Mutating a minibinder against a Bacillaceae ankyrin repeat protein

The target was an ankyrin repeat domain-containing protein from Bacillaceae, possibly a single domain of it: MDYLKLLRAENVSGLDEYLETHDVNEEINEQSLLYWAVYENNFAFTQRLIHHGVNINKKDKLGRTALHIACYFGFYDIAELLLQHHAIADDTCFERASKGWDGHYQSEVIDLLREYVQ

The starting design was a 72-residue minibinder: QSRRRRRRRRRRRRRRMPFEEYTLAELIEKLIEALQEYIEAIKNGASDRDILQALQDLVDALGFVIRAIQAQ

Predicted structure:
Amino acid sequence: MDYLKLLRAENVSGLDEYLETHDVNEEINEQSLLYWAVYENNFAFTQRLIHHGVNINKKDKLGRTALHIACYFGFYDIAELLLQHHAIADDTCFERASKGWDGHYQSEVIDLLREYVQ
Amino acid sequence: QSRRRRRRRRRRRRRRMPFEEYTLAELIEKLIEALQEYIEAIKNGASDRDILQALQDLVDALGFVIRAIQAQ
């Protein structure tokens, strides 16, 4: 069973089956399952991985967390979901939200981050 | 809980992938900008962290160009 195919097909029941025999924290192509779900802007997969106990704050080889990725691309609902489940809102999150992928300041994501930093 | 519901209403629309909002030409322009930032970071002796971040941005920009081409 191929996780990336399940992800691209948005097959959530297939994901549950996949996770019965695979570590929720495993890596595919040197990135976590959580990374791929966030990169594809897939809220349902992200939520499901969290339900299965994924390490939300795991950094990839380039030092990025899932929340960093969500902030950079402006995926507000995913960022909020990650924060609700204890993703760390650090300075890098604010930097990535302040100059997102398209060069724009993402005020809604910044406001969201401020609620979780105190 | 009520504050989260008000904010949830403002943000309930799922955000599309970045490449879906831009033309291929615009994505190529962003790729060029990312490449220039990476080259500039190296030329200016930026920290390893800053160079790696610029490289991450370049890789992401390239990926969106590829995805946009594949979506044609």
């Amino acid at each position: 069973m191929d996780y990336l195919k399940l992800l691209r097909a948005e097959n959530v029941s297939g994901l549950d089956e996949y996770l019965e025999t695979h570590d929720v924290n495993e890596e595919i192509n040197e990135q976590s399952l959580l990374y791929w779900a966030v990169y594809e802007n897939n809220f349902a997969f992200t939520q499901r991985l969290i339900h299965h106990g994924v390490n939300i704050n795991k950094k990839d080889k380039l030092g990025r967390t899932a929340l960093h990725i969500a902030c950079y691309f402006g995926f507000y609902d995913i960022a909020e979901l990650l924060l609700q489940h204890h993703a760390i809102a650090d300075d890098t999150c604010f930097e990535r939200a302040s100059k997102g992928w398209d060069g724009h300041y993402q005020s809604e994501v910044i406001d969201l981050l401020r609620e979780y930093v105190q | 809980q009520s504050r989260r519901r008000r904010r949830r209403r403002r943000r309930r629309r799922r955000r599309r992938m970045p490449f879906e909002e831009y033309t291929l030409a615009e994505l190529i322009e962003k790729l060029i900008e990312a490449l220039q930032e990476y080259i500039e970071a190296i030329k200016n002796g930026a920290s390893d962290r800053d160079i790696l971040q610029a490289l991450q941005d370049l890789v992401d920009a390239l990926g969106f160009v590829i995805r946009a081409i594949q979506a044609q």

The site on the target combined aromatic residues (Y39, Y72, F73 and Y76 in helices, F75 and W101 in loops) and L62 with charged ones, including E40, R64, R96 and D102. The binder met it with an arginine-rich first helix, the following loop, and helices 2 and 3. All structures and effects on binding described here were computed, and none was measured.

1. F19W, in the binder's loop, left predicted affinity about the same. F19 had no stable contact with the target, whereas the larger tryptophan reached target Y39. The binder also shifted, bringing its M17 against target F75 while its K30 and D60 lost their packing against target D102 and F73, respectively. Gains and losses may have cancelled, and the starting design was retained.

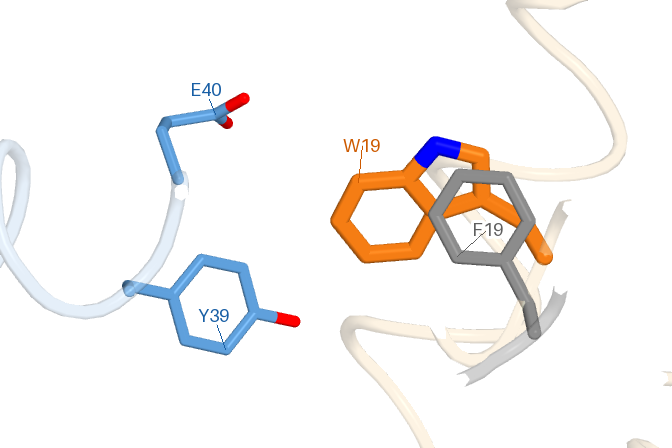
F19W beside target Y39 and E40, with the old side chain in gray, the new one in orange and target residues in blue. Dashes in these pictures mark polar contacts in a single prediction; a bond that most other predictions lack is treated as absent in the text.

2. A61S, in helix 3, performed much like the starting design in silico. The alanine had only grazed target W101, and the serine hydroxyl formed a hydrogen bond to it. Such a bond must repay the cost of displacing water, which may explain the lack of benefit. The mutation was not kept.

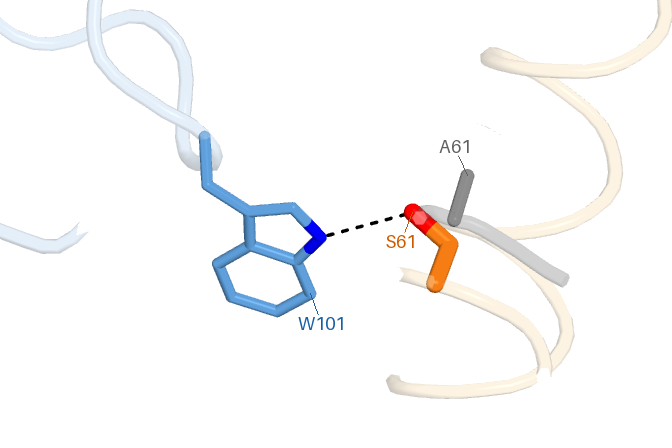
A61S beside target W101.

3. P18Q/R49M/R67H was expected to reduce affinity and was discarded. In the starting design, loop residue P18 had rested on target W101, while R49 and R67 in helix 3 had formed salt bridges with target E95 and E40. The mutant could not be placed on the target with confidence, so its contacts were unknown. Removing a rigid proline and those positive charges could all have mattered, but no single mutation could be blamed.

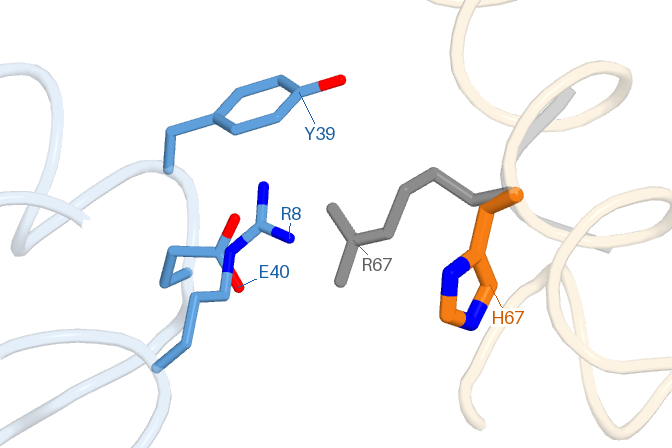
R67H near target R8, Y39 and E40, with the mutant laid onto the earlier design's pose.

4. Predicted affinity fell with R15S/K30H/Q56I, which was also dropped. R15 in the loop had only brushed target N41, but K30 in helix 2 had lain against target W101 and hydrogen-bonded to the backbone of D102. Q56 in helix 3 had made a similar bond to the backbone of target L62, something an isoleucine side chain cannot do. Without a reliable model of the complex, the loss of these bonds was only a possible explanation.

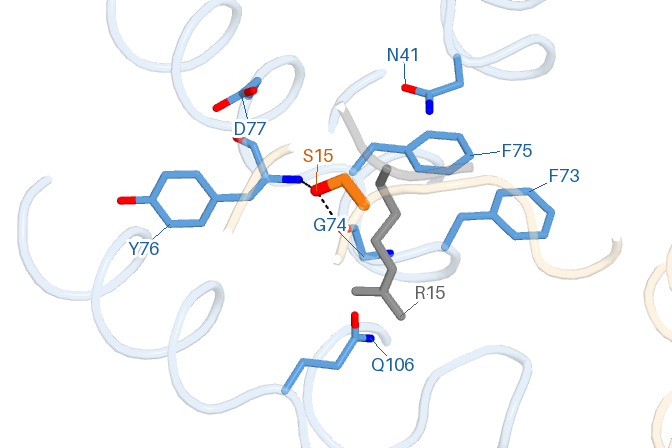
R15S with nearby target residues, including N41, F73, F75 and Q106.

5. R4M/R11W/K30E underperformed the starting design in silico and was set aside. In helix 1, R4 had made no lasting contact, while R11 had paired with target E80. K30E put a negative charge where lysine had adjoined the acidic target D102, inviting repulsion. The binding mode was again uncertain. Both mutants that replaced K30 had fared worse, although each carried other mutations too.

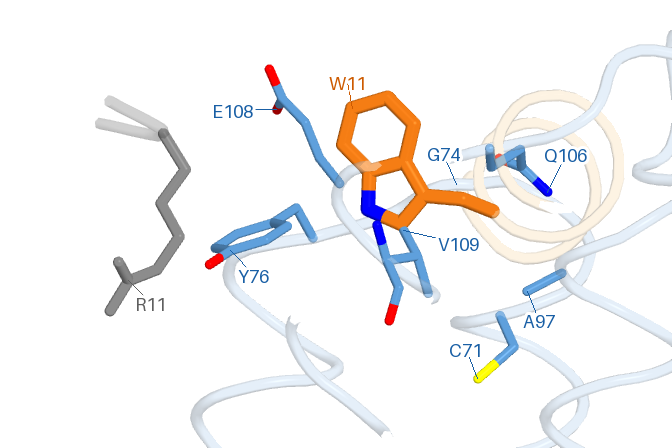
R11W near target Y76, Q106 and E108, with the mutant laid onto the earlier design's pose.

6. M17K, in the loop, made little difference to predicted affinity. Methionine had leaned against target E40, and lysine preserved that contact while adding a salt bridge and a hydrogen bond to the E40 backbone. The charges were complementary, but exposed ion pairs often contribute little because water competes for both partners. The starting design remained the best design so far.

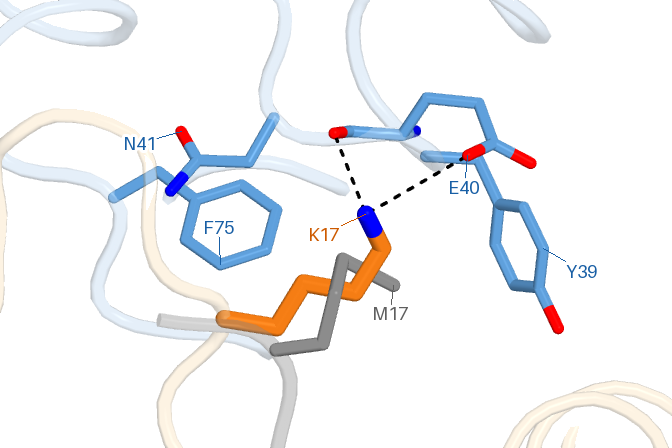
M17K with target Y39, E40, N41 and F75.

7. R12N had no appreciable computed effect and was not adopted. This loop arginine had been at the edge of contact with target D77, and asparagine made only glancing contacts with target Y76, D77 and E108. Little was apparently at stake for either side chain.

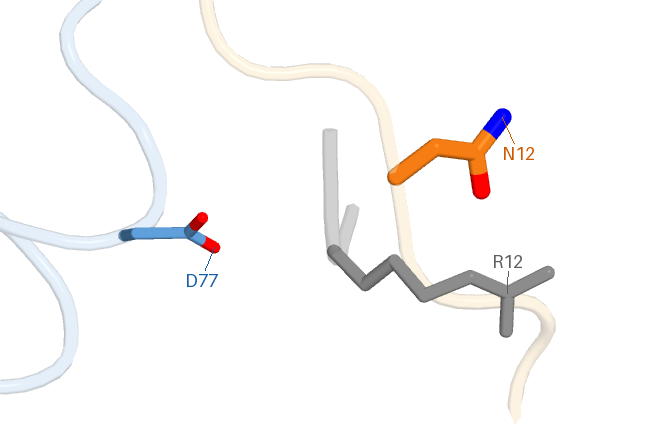
R12N beside target D77.

8. With R15K, predicted affinity held roughly steady. The positive charge was conserved, a faint contact with target N41 became a hydrogen bond from the binder's backbone, and binder M17 settled against target F75. These adjustments brought no clear advantage, so the arginine stayed.

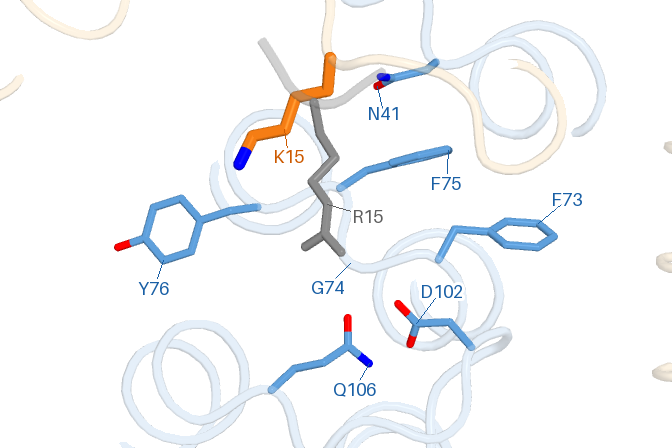
R15K with nearby target residues, including N41, F73, D102 and Q106.

9. R4Q/R10Y/E37Q was on a par with the starting design in silico and was not carried forward. Position 4 stayed clear of the target. In a shifted pose, position 10 in helix 1 exchanged a salt bridge with target E108 for packing against Y76, and position 37 in helix 2 lost its salt bridge with target K99. Either those ion pairs were worth little or the new packing compensated for them.

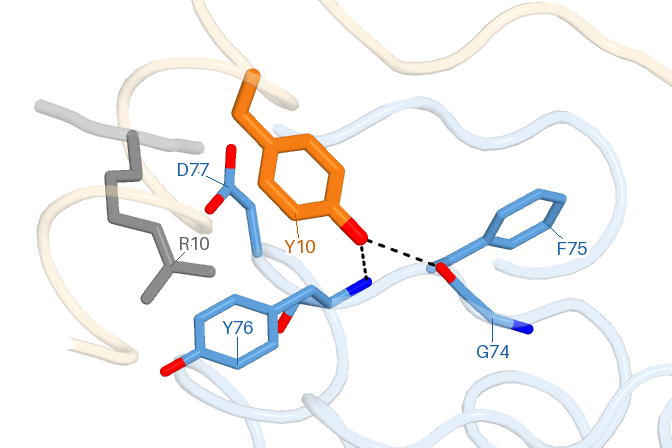
R10Y near target G74, F75, Y76 and D77, with the old binder laid onto the new pose.

10. Predicted affinity rose with M17R/D48E/D60I, which became the best design so far. R17 formed a salt bridge and a hydrogen bond with target E40 and also lay against N41. Position 48 in helix 3 had no persistent contact before or after. Further along that helix, position 60 gave up a salt bridge with target R64 but stayed against Y72 and F73, now presenting a hydrocarbon side chain to their rings. Binder R15 also gained a salt bridge with target D102 and a hydrogen bond to the F73 backbone. Better hydrophobic matching and a more engaged loop were both plausible causes, but this mutant could not separate them.

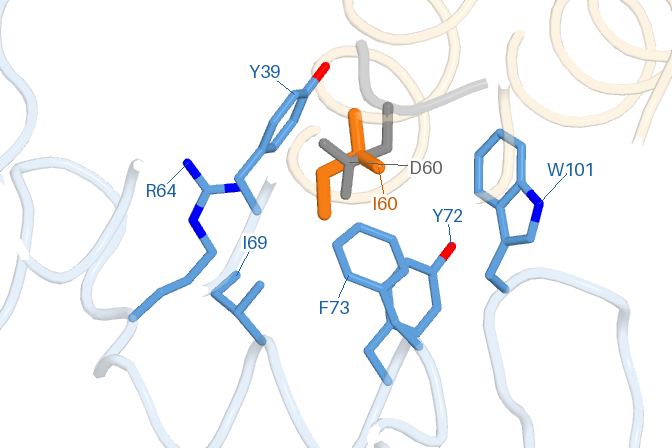
D60I among target Y39, R64, I69, Y72, F73 and W101.

11. R15N/R17E/F64M underperformed the best design so far in silico and was rejected. R15 had been engaging target N41, F73, D102 and Q106, whereas asparagine held on to none of them. Reversing the charge at position 17 removed its interactions with target E40, leaving contact with N41. In helix 3, methionine at position 64 still touched target F73 and W101 but lacked the phenylalanine's packing against Y39. Each mutation removed something, so their shares of the decline were unresolved.

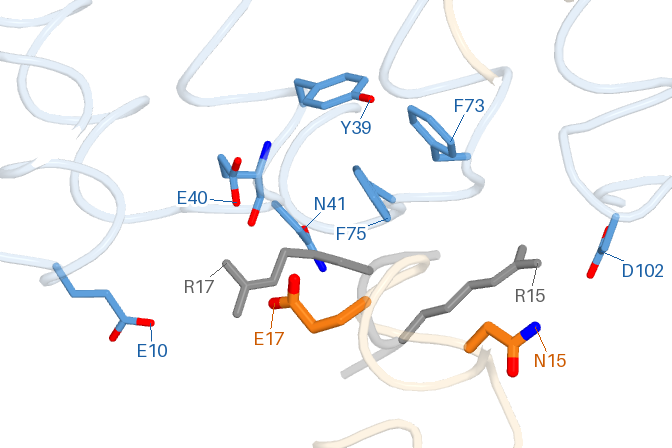
R15N/R17E with nearby target residues, including E40, N41, F73 and D102.

12. V59D, in helix 3, was expected to enhance affinity and was incorporated into the best design so far. Valine had not engaged the target in any sustained way. Aspartate formed a salt bridge with target R64 and nestled against L62, and the backbone of binder Q56 gained a hydrogen bond to R64, although binder F19 loosened from target E40. The likely benefit was an acidic partner for R64, which had lost one with D60I.

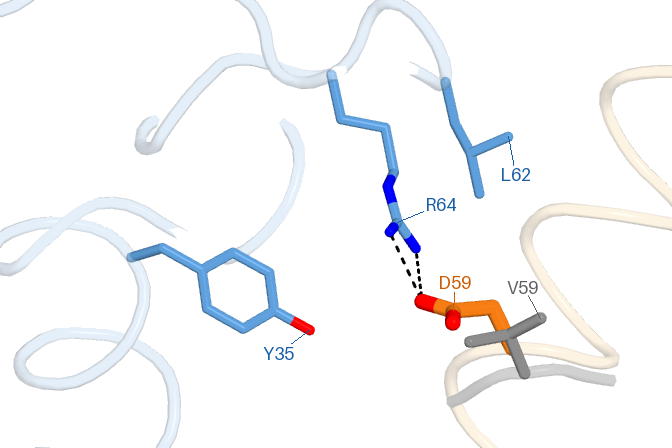
V59D with target Y35, L62 and R64.

13. R10H left predicted affinity essentially unchanged and was not kept. By this stage R10 only skimmed target E108, and histidine came no closer to engaging target D77 or E80. As with the earlier tyrosine mutant, this helix 1 position appeared tolerant.

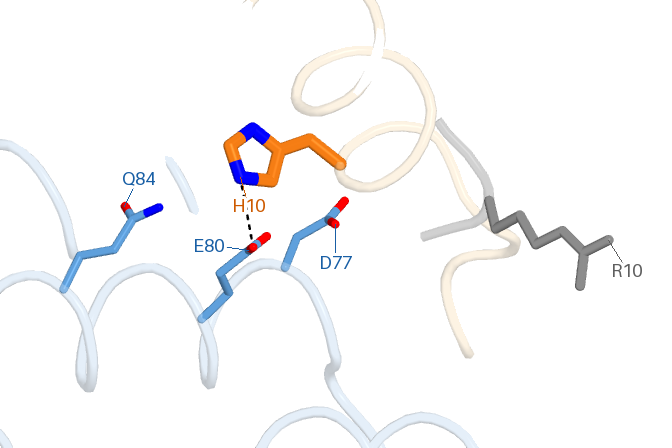
R10H near target D77, E80 and Q84, with the old binder laid onto the new pose.

14. D59Y lowered predicted affinity, so the aspartate was retained. Tyrosine still lay against target L62, but the salt bridge with R64 disappeared, as did the hydrogen bond from the binder's Q56 backbone to R64. Since aspartate had outperformed both valine and tyrosine, the position seemed to reward negative charge more than hydrophobic bulk.

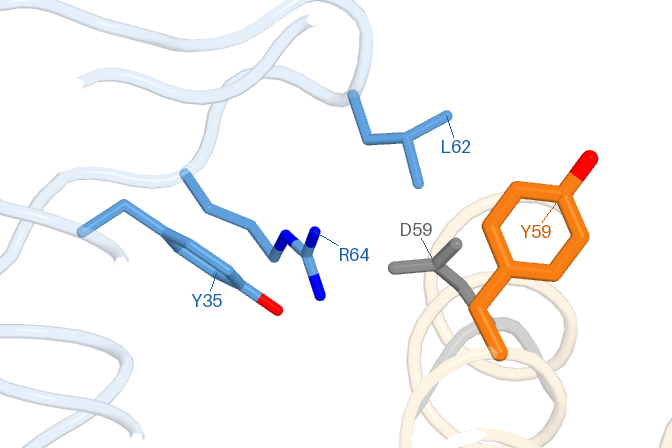
D59Y with target Y35, L62 and R64.

15. R4E performed about as well as the best design so far in silico and was not adopted. Neither side chain made regular contact with the target, which probably explains why even a charge reversal near the start of helix 1 was tolerated.

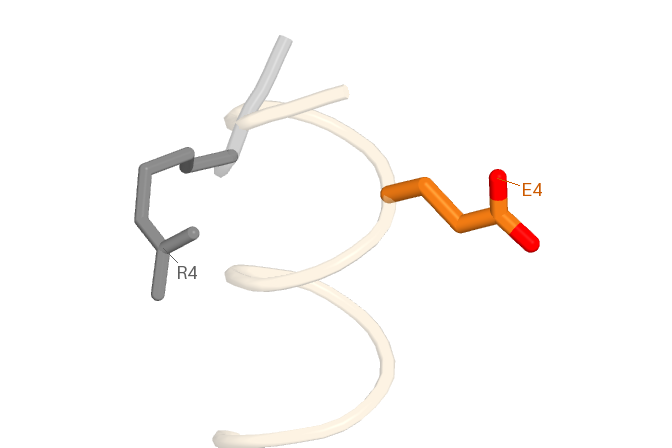
R4E, with the old binder laid onto the new pose and no target residue close enough to be drawn.

16. Predicted affinity fell with I60D, which restored the starting residue, and isoleucine was kept. The isoleucine had been in contact with target Y72, F73 and W101. Aspartate still touched Y72 and F73 and formed salt bridges with target R64 and R96, but it did not reach W101, and the binder's G63 backbone lost a hydrogen bond to target Y39. The cost of stripping water from a carboxylate among aromatic rings probably outweighed the ion pairs. This single reversion supported a role for D60I in the gain of mutant 10, and showed that adjacent positions could favor very different chemistry.

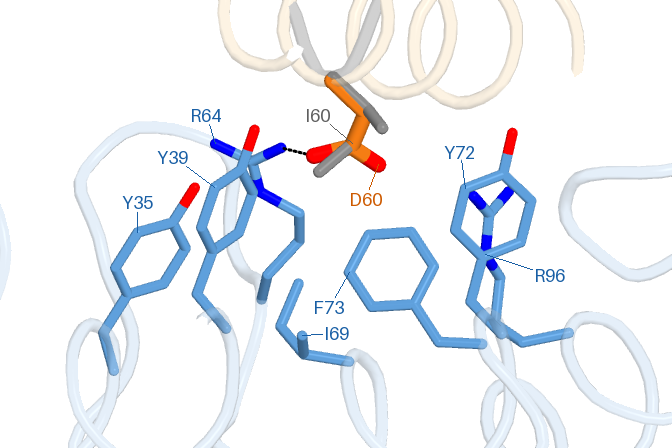
I60D with nearby target residues, including Y39, R64, Y72, F73 and R96.

17. F19W, now made in the best design so far, outperformed it in silico and was kept. Phenylalanine had only fleeting contact with target Y39 and E40, whereas the broader indole ring packed against both. Binder Y22 also came to rest on target W101, while binder I60 lost that contact. In mutant 1, the same mutation had reached Y39 alone, shifted the binder and brought no gain. The intervening mutations may have positioned the loop to make better use of the larger ring.

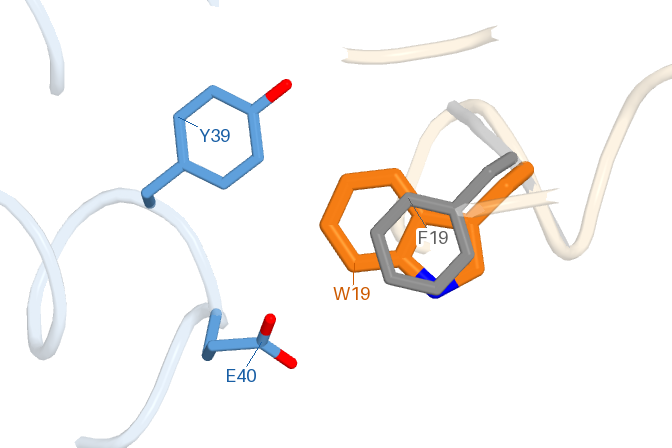
F19W beside target Y39 and E40.

The best design overall carried M17R/F19W/D48E/V59D/D60I. It had a confidently modelled interface and far outperformed the starting design in silico. Its sequence was: QSRRRRRRRRRRRRRRRPWEEYTLAELIEKLIEALQEYIEAIKNGASERDILQALQDLDIALGFVIRAIQAQ

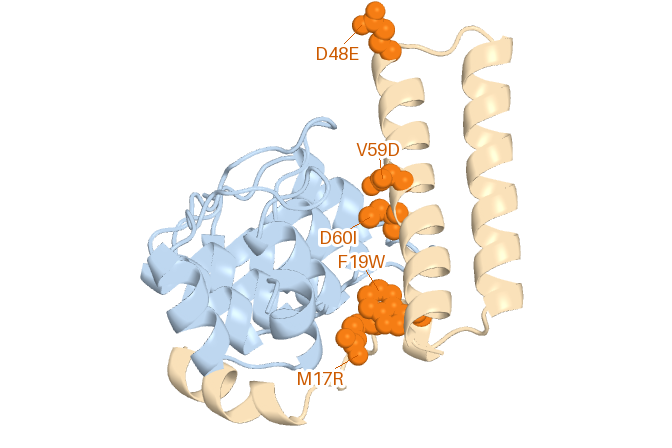
The whole final complex, with the target in pale blue, the binder in pale orange and side chains that differ from the start as orange spheres.

The predictions favored a binder that covered the target's aromatic residues with nonpolar side chains and placed complementary charges around them. The clearest preferences, each supported by single mutations, were isoleucine at binder position 60 against target Y72 and F73, aspartate at 59 beside target R64, and tryptophan at 19 against target Y39 and E40, the last only in the improved background. Binder F64 lay against target Y39, F73 and W101, and binder P18, Y22, L27 and K30 also covered W101. Around this core, binder R15 paired with target D102, R17 and R67 with E40, R49 with E95, and D57 with R96, while Q56 hydrogen-bonded to the target's L62 backbone. These contacts looked worth preserving, although their individual value was not established.

The predictions disfavored aspartate at binder position 60 and valine or tyrosine at 59. Less certainly, because several mutations came together, they argued against replacing K30 or F64 and against removing the loop's positive charges at 15 and 17. Positions 4, 10 and 12 offered little to gain, and an added hydrogen bond or salt bridge did not by itself ensure higher predicted affinity.